Biochemist: The target is an FHA domain-containing protein from Streptomyces, possibly just one domain of it: MSWSATIGPDRDYFMAMMQRSGPEAAGLNLPAYSPEQRRALTGNQITIGRRRHSTGDTPDIDLSVPPEDPGVSHQHAVLVQQPDGGWAVVDQNSTNGTTVNGSEEPIQPFVPIPLQDGDRVHVGAWTTITIRRG

The starting binder is a nanobody: QVQLQESGGGLEQPGGSLRLSCATSGVLSSGFLIGWYRQAPGKQRELVATFARGRGADYADFVEGRFTISRDNAKNTVYLQMNGLRPEDTAVYYCHALRVNLSEKTLSNYWGQGTQVTVSS

Where does it sit?

Structural biologist: Across strands and loops. CDR3 covers a largely nonpolar patch including target V80, V90, F110 and P112, CDR1 meets target P114, and CDR2 reaches the acidic target residues E105 and D119. Numbering runs sequentially along each chain, without an antibody scheme. All structures and outcomes here come from computation, not measurement.

Biochemist: Each step is compared with the incumbent, the best design so far. The first combines G31R and V100I. Binder G31 grazes target F110, V111 and P112, while binder V100 rests on target V90 and P112. What happens?

Structural biologist: It ranks far worse, with no reliable pose. Both mutations add bulk, but neither can be blamed individually.

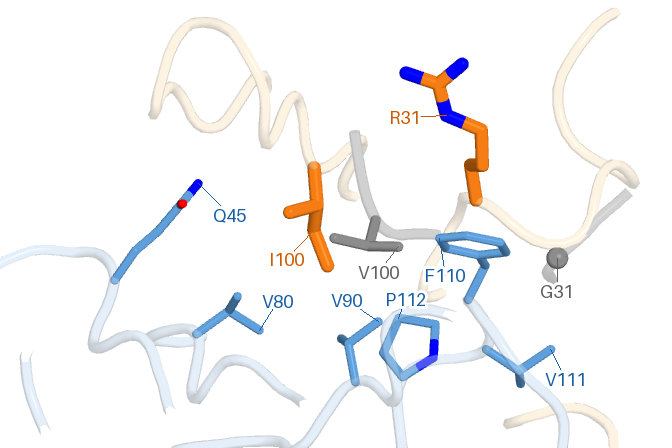
V100I and G31R near target V80, V90 and F110, with old side chains gray, new ones orange and target residues blue. Only one of the repeated predictions is pictured each time, with dashes for its possible hydrogen bonds; only those that persist from model to model count as bonds in the text.

Biochemist: What about G31S alone, beside that same target loop?

Structural biologist: Again far worse, and the binder cannot be placed confidently. Serine is small, so glycine's backbone freedom may matter in this version of CDR1.

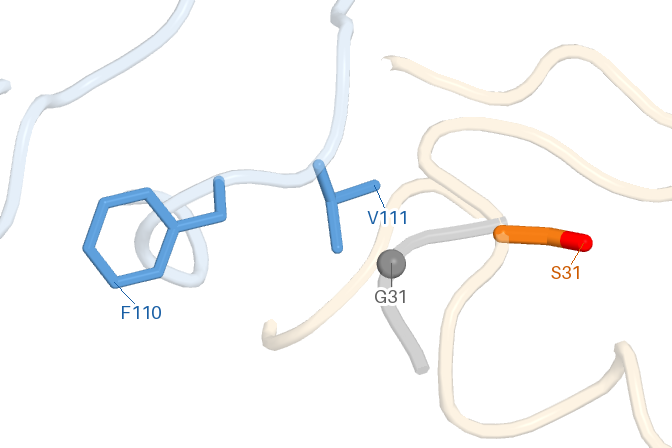
G31S beside target F110 and V111.

Biochemist: In CDR3, K105 lies against target Q45. How does K105T fare?

Structural biologist: Far worse. No dependable pose emerges; perhaps short, branched threonine cannot reach the surface that lysine's long chain covers.

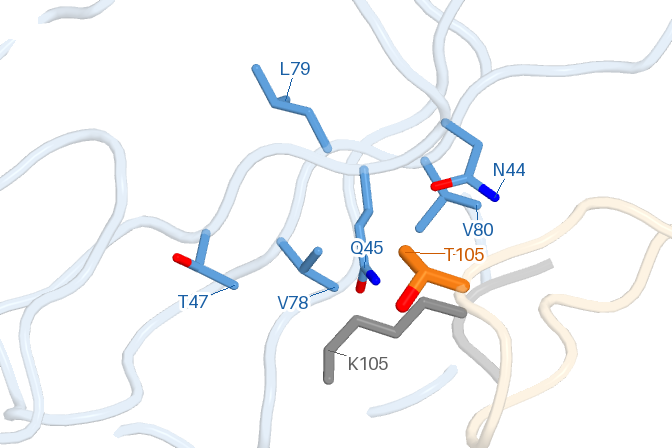
K105T near target Q45, T47 and V78.

Biochemist: Suppose K105R comes with G31S and G54Y. In CDR2, G54 makes a backbone hydrogen bond to target S103.

Structural biologist: That ranks far worse, leaving the pose uncertain. G31S already does so alone, so we learn little about the other mutations.

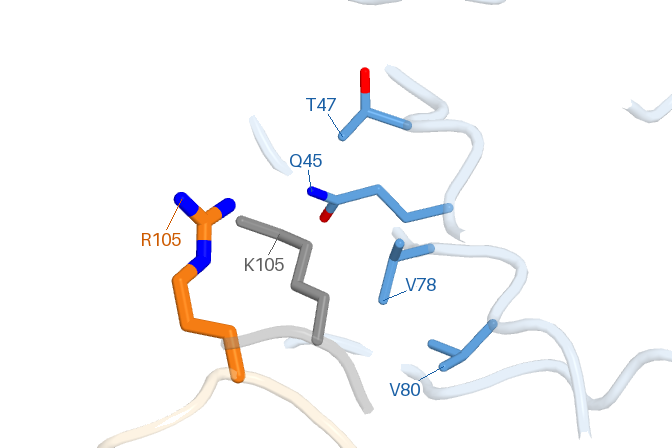
K105R near target Q45, V78 and V80.

Biochemist: L102 in CDR3 leans on target F110. What does L102V do?

Structural biologist: It ranks worse and lacks a trustworthy pose. Valine remains hydrophobic but is shorter, and may meet the aromatic ring less well.

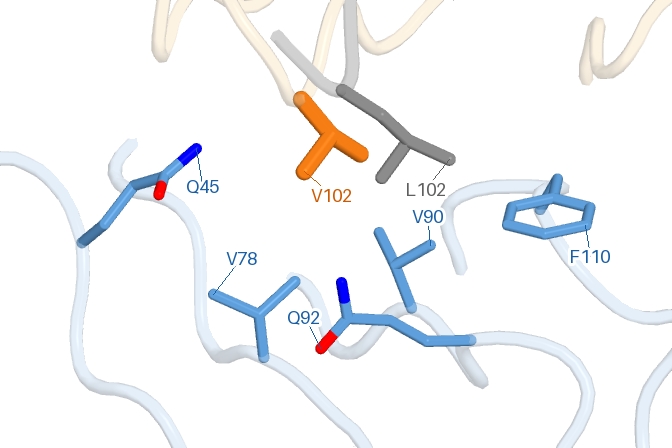
L102V near target V90 and F110.

Biochemist: And G31V with L98T? Besides the CDR1 glycine, that changes a CDR3 leucine touching target P112 and P114.

Structural biologist: The pair ranks far worse, with no settled placement. Valine could constrain CDR1, or polar threonine could cover the proline rings poorly.

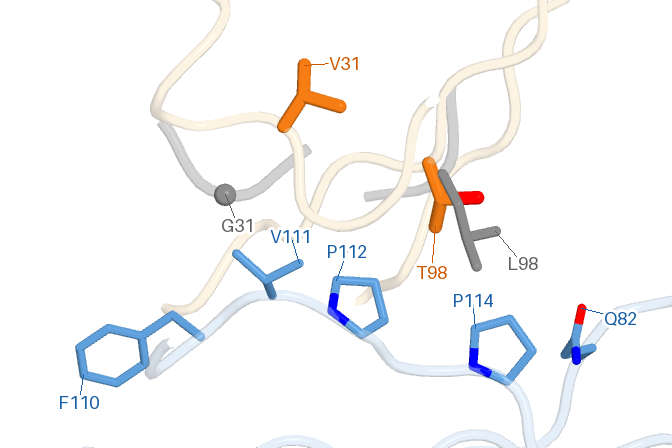
L98T and G31V near target F110, P112 and P114.

Biochemist: Next come F32Y, L33T, R53G and G54A. Binder F32 brushes target V111, L33 meets target P114, R53 lies along target E105 and Q108, and G54 bonds to target S103.

Structural biologist: Together they rank far worse. The new contacts are unclear, though stripping away leucine and arginine packing is a plausible cost.

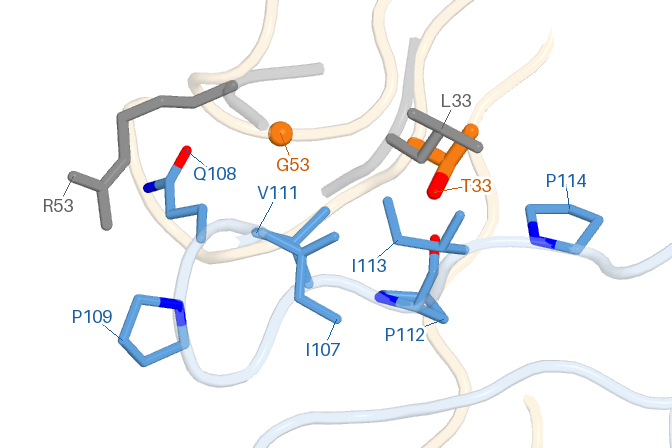
R53G and L33T near target Q108 and P114.

Biochemist: How about S30Y with V100I? S30 in CDR1 has no stable contact, and binder V100 sits on target V90 and P112.

Structural biologist: This ranks better and becomes the incumbent. Y30 grazes target Q108, while I100 nestles against target V80, V90 and F110. Its extra carbon may fill that hydrophobic patch, although the credit belongs to the pair.

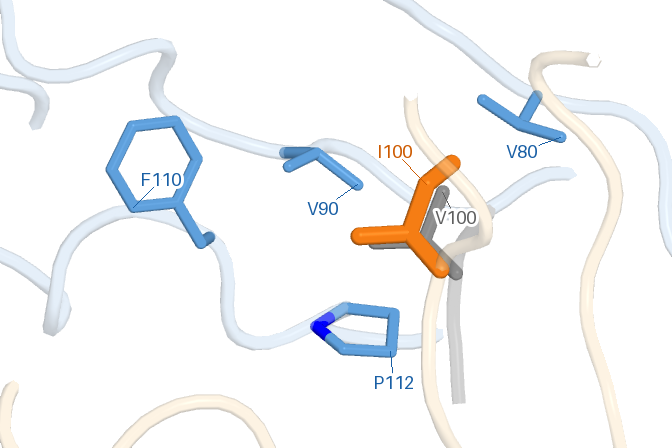
V100I among target V80, V90, F110 and P112.

Biochemist: From there, take F32S, L98I and L102I. F32 skims target V111, L98 covers target P112 and P114, and L102 meets target F110.

Structural biologist: The ranking is far worse, without a credible pose. Losing the aromatic ring might unsettle CDR1, or branching nearer the backbone might distort CDR3 packing.

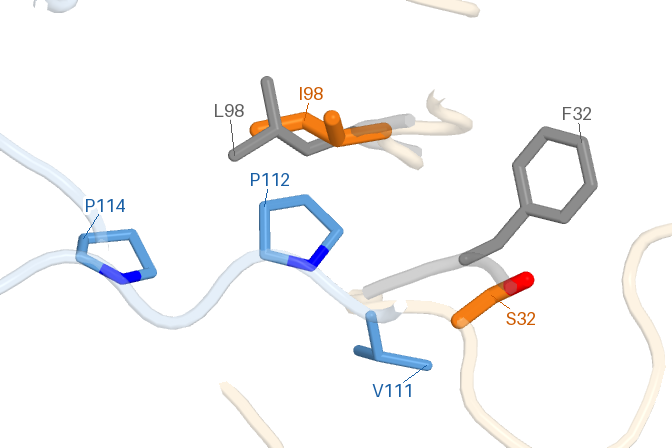
L98I and F32S near target V111, P112 and P114.

Biochemist: What if K105L alone replaces the lysine against target Q45?

Structural biologist: It ranks better and is carried forward. L105 keeps target Q45 and adds target V78, although binder R53 loses a hydrogen bond to the backbone of target P106. Leucine probably supplies a nonpolar reach that threonine lacks.

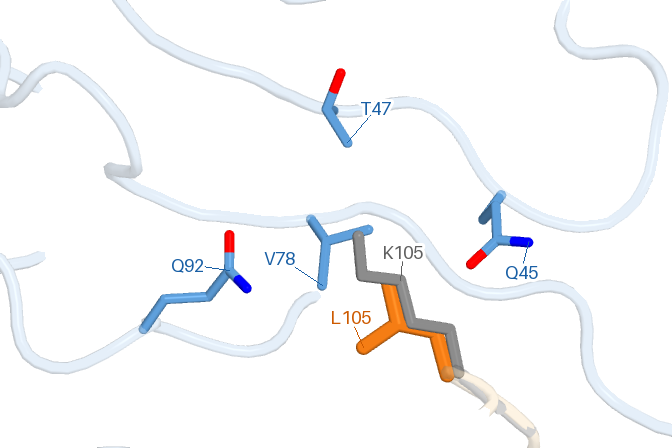
K105L near target Q45 and V78.

Biochemist: Now S29D, Y30S, F32Y and R53F. S29 has no lasting contact, while Y30 by now packs against target Q108 and makes a backbone hydrogen bond to it. F32 brushes target V111, and R53 meets target E105 and Q108.

Structural biologist: This set ranks far worse and yields no convincing pose. Removing tyrosine's packing, or the positive charge beside target E105, could contribute.

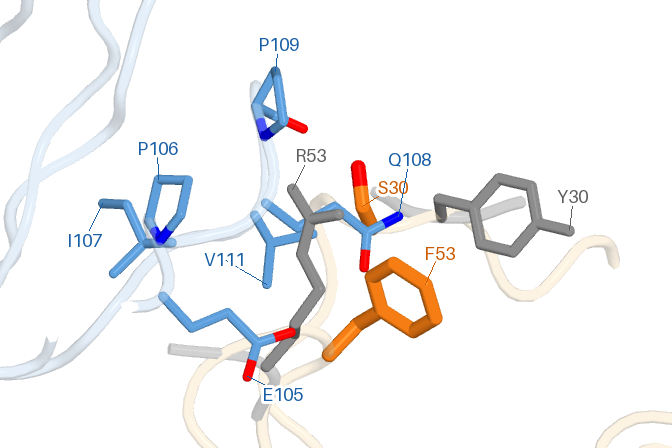
R53F and Y30S near target E105 and Q108.

Biochemist: What of G54M with R55H? G54 bonds to target S103, and its CDR2 neighbour R55 rests on target I113 while forming a salt bridge with target D119.

Structural biologist: Far worse. M54 gains a backbone-to-backbone hydrogen bond with target P106 and contacts target P106, Q108 and P109. However, H55 only grazes target E105, and Y30 loses its packing on target Q108. The gains apparently cannot offset the lost salt bridge and packing.

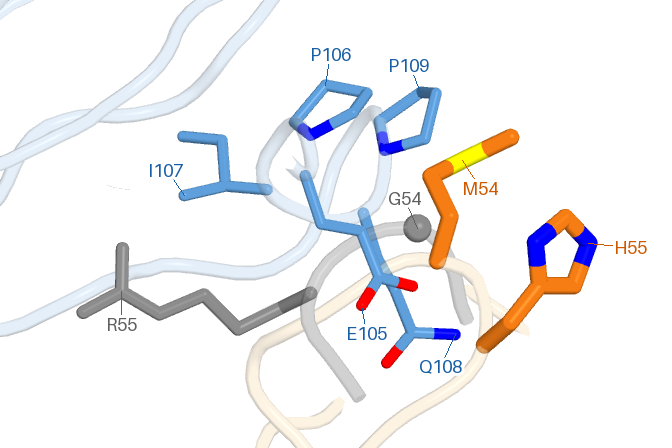
G54M and R55H near target E105, P106, Q108 and P109.

Biochemist: Consider G31R, D58N and N109E. All start with faint contacts: G31 with target F110, V111 and P112, D58 in CDR2 with target Q116, and N109 in CDR3 with target P83.

Structural biologist: The trio ranks better, giving a new incumbent. R31 lies against target F110 and E109 against target P83. N58 still skims target Q116, and Y30 stops packing on target Q108. The longer side chains may offer the rings more surface. G31R also appears in the first step, so its effect may depend on the surrounding sequence; glycine is not indispensable.

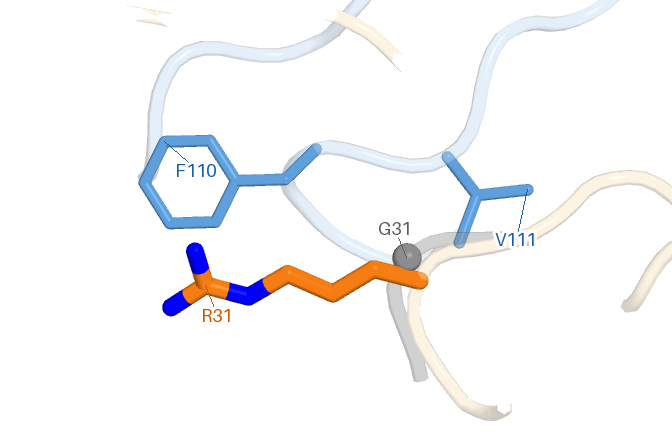
G31R beside target F110 and V111.

Biochemist: Then F32L, I34V, E104S and S108D? F32 brushes target V111, and E104 in CDR3 has a backbone hydrogen bond to target Q45. Binder I34 and S108 make no persistent contact.

Structural biologist: They rank better, and all are kept. Contacts at those positions stay the same, while G54 loses its bond to target S103, so the contacts do not explain the gain.

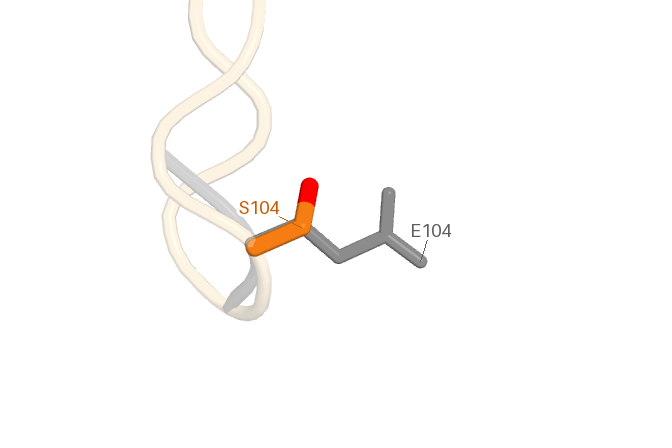
E104S, with no target residue close enough to draw.

Biochemist: L98 now sits on target P83, and L105 on target Q45 and V78. What follows from L98R and L105I?

Structural biologist: A far worse ranking. The binder shifts, neither new residue holds a contact, and S104 loses its bond to target Q45. Added charge or altered branching may disrupt the fit of CDR3.

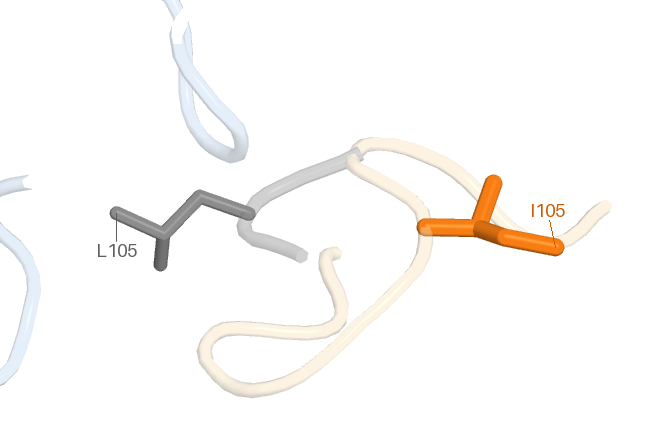
L105I, with no target residue close enough to draw.

Biochemist: How do L33W, R53H and L107S compare? L33 touches target P114, R53 meets target E105, and L107 in CDR3 spans target V80, Q82 and P112.

Structural biologist: They rank far worse, with the placement unresolved. Tryptophan may crowd the proline, histidine may fall short of the glutamate, and serine may leave nonpolar surface uncovered.

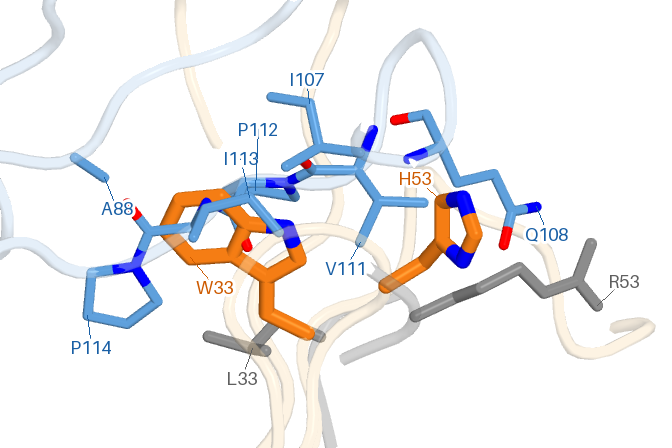
R53H and L33W near target Q108 and P114.

Biochemist: And N58T, S104N and L105Y? N58 skims target Q116, S104 bonds to target Q45, and L105 covers target Q45 and V78.

Structural biologist: That combination ranks worse. Y105 retains both contacts and adds packing and a hydrogen bond with target Q92. T58 still skims target Q116, but N104 merely grazes target Q45. Losing the backbone bond may outweigh what tyrosine adds.

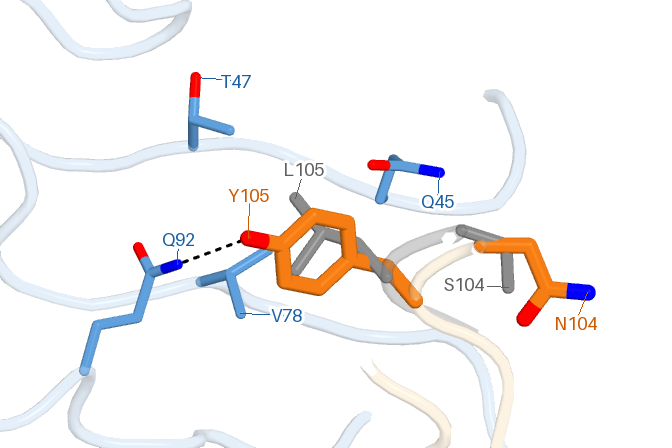
L105Y and S104N near target Q45, V78 and Q92.

Biochemist: Take R53K, R55I, S104T and L105H. R53 meets target E105, R55 engages target I113 and D119, and S104 and L105 share target Q45, with L105 also on target V78.

Structural biologist: The variant ranks far worse, and no pose is secure. Isoleucine cannot form the salt bridge, which is one possible cause among several.

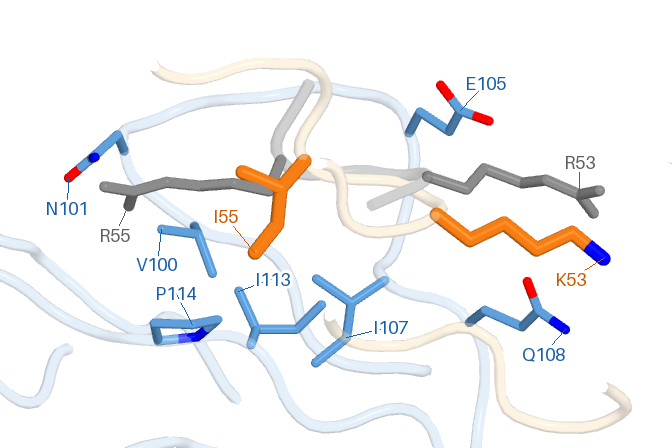
R55I and R53K near target E105 and I113.

Biochemist: Which design is best overall?

Structural biologist: The incumbent carrying S30Y, G31R, F32L, I34V, D58N, V100I, E104S, K105L, S108D and N109E. It ranks far better than the start and has a confidently predicted interface: QVQLQESGGGLEQPGGSLRLSCATSGVLSYRLLVGWYRQAPGKQRELVATFARGRGANYADFVEGRFTISRDNAKNTVYLQMNGLRPEDTAVYYCHALRINLSSLTLDEYWGQGTQVTVSS

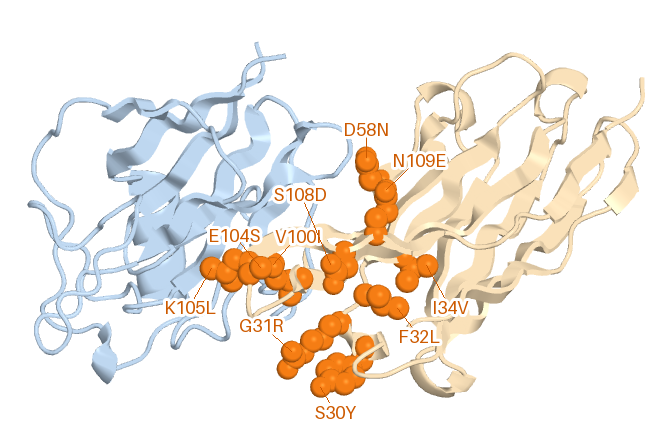
The whole final complex, with the target pale blue, the binder pale orange and side chains that differ from the start as orange spheres.

Biochemist: So what does this target want from a binder?

Structural biologist: The predictions favor an aliphatic CDR3 surface: I100 against target V80, V90 and F110, L102 on target F110, L105 on target Q45 and V78, and L107 across target V80, Q82 and P112. Binder L98 and E109 cover target P83. Only K105L is isolated as an improvement.

Around that core, they favor arginines: R55 paired with target D119, R53 beside target E105 and R31 on target F110. Hydrophobic L33 covers target P114, while Y30 and S104 make backbone hydrogen bonds to target Q108 and Q45, respectively.

They disfavor short, branched replacements at binder positions 102 and 105, and serine at 31 in the starting design. Replacing L33, R53, R55, L98 or L107 also looks risky, though that evidence comes from combined mutations. New hydrogen bonds do not ensure better predicted binding when existing contacts are given up.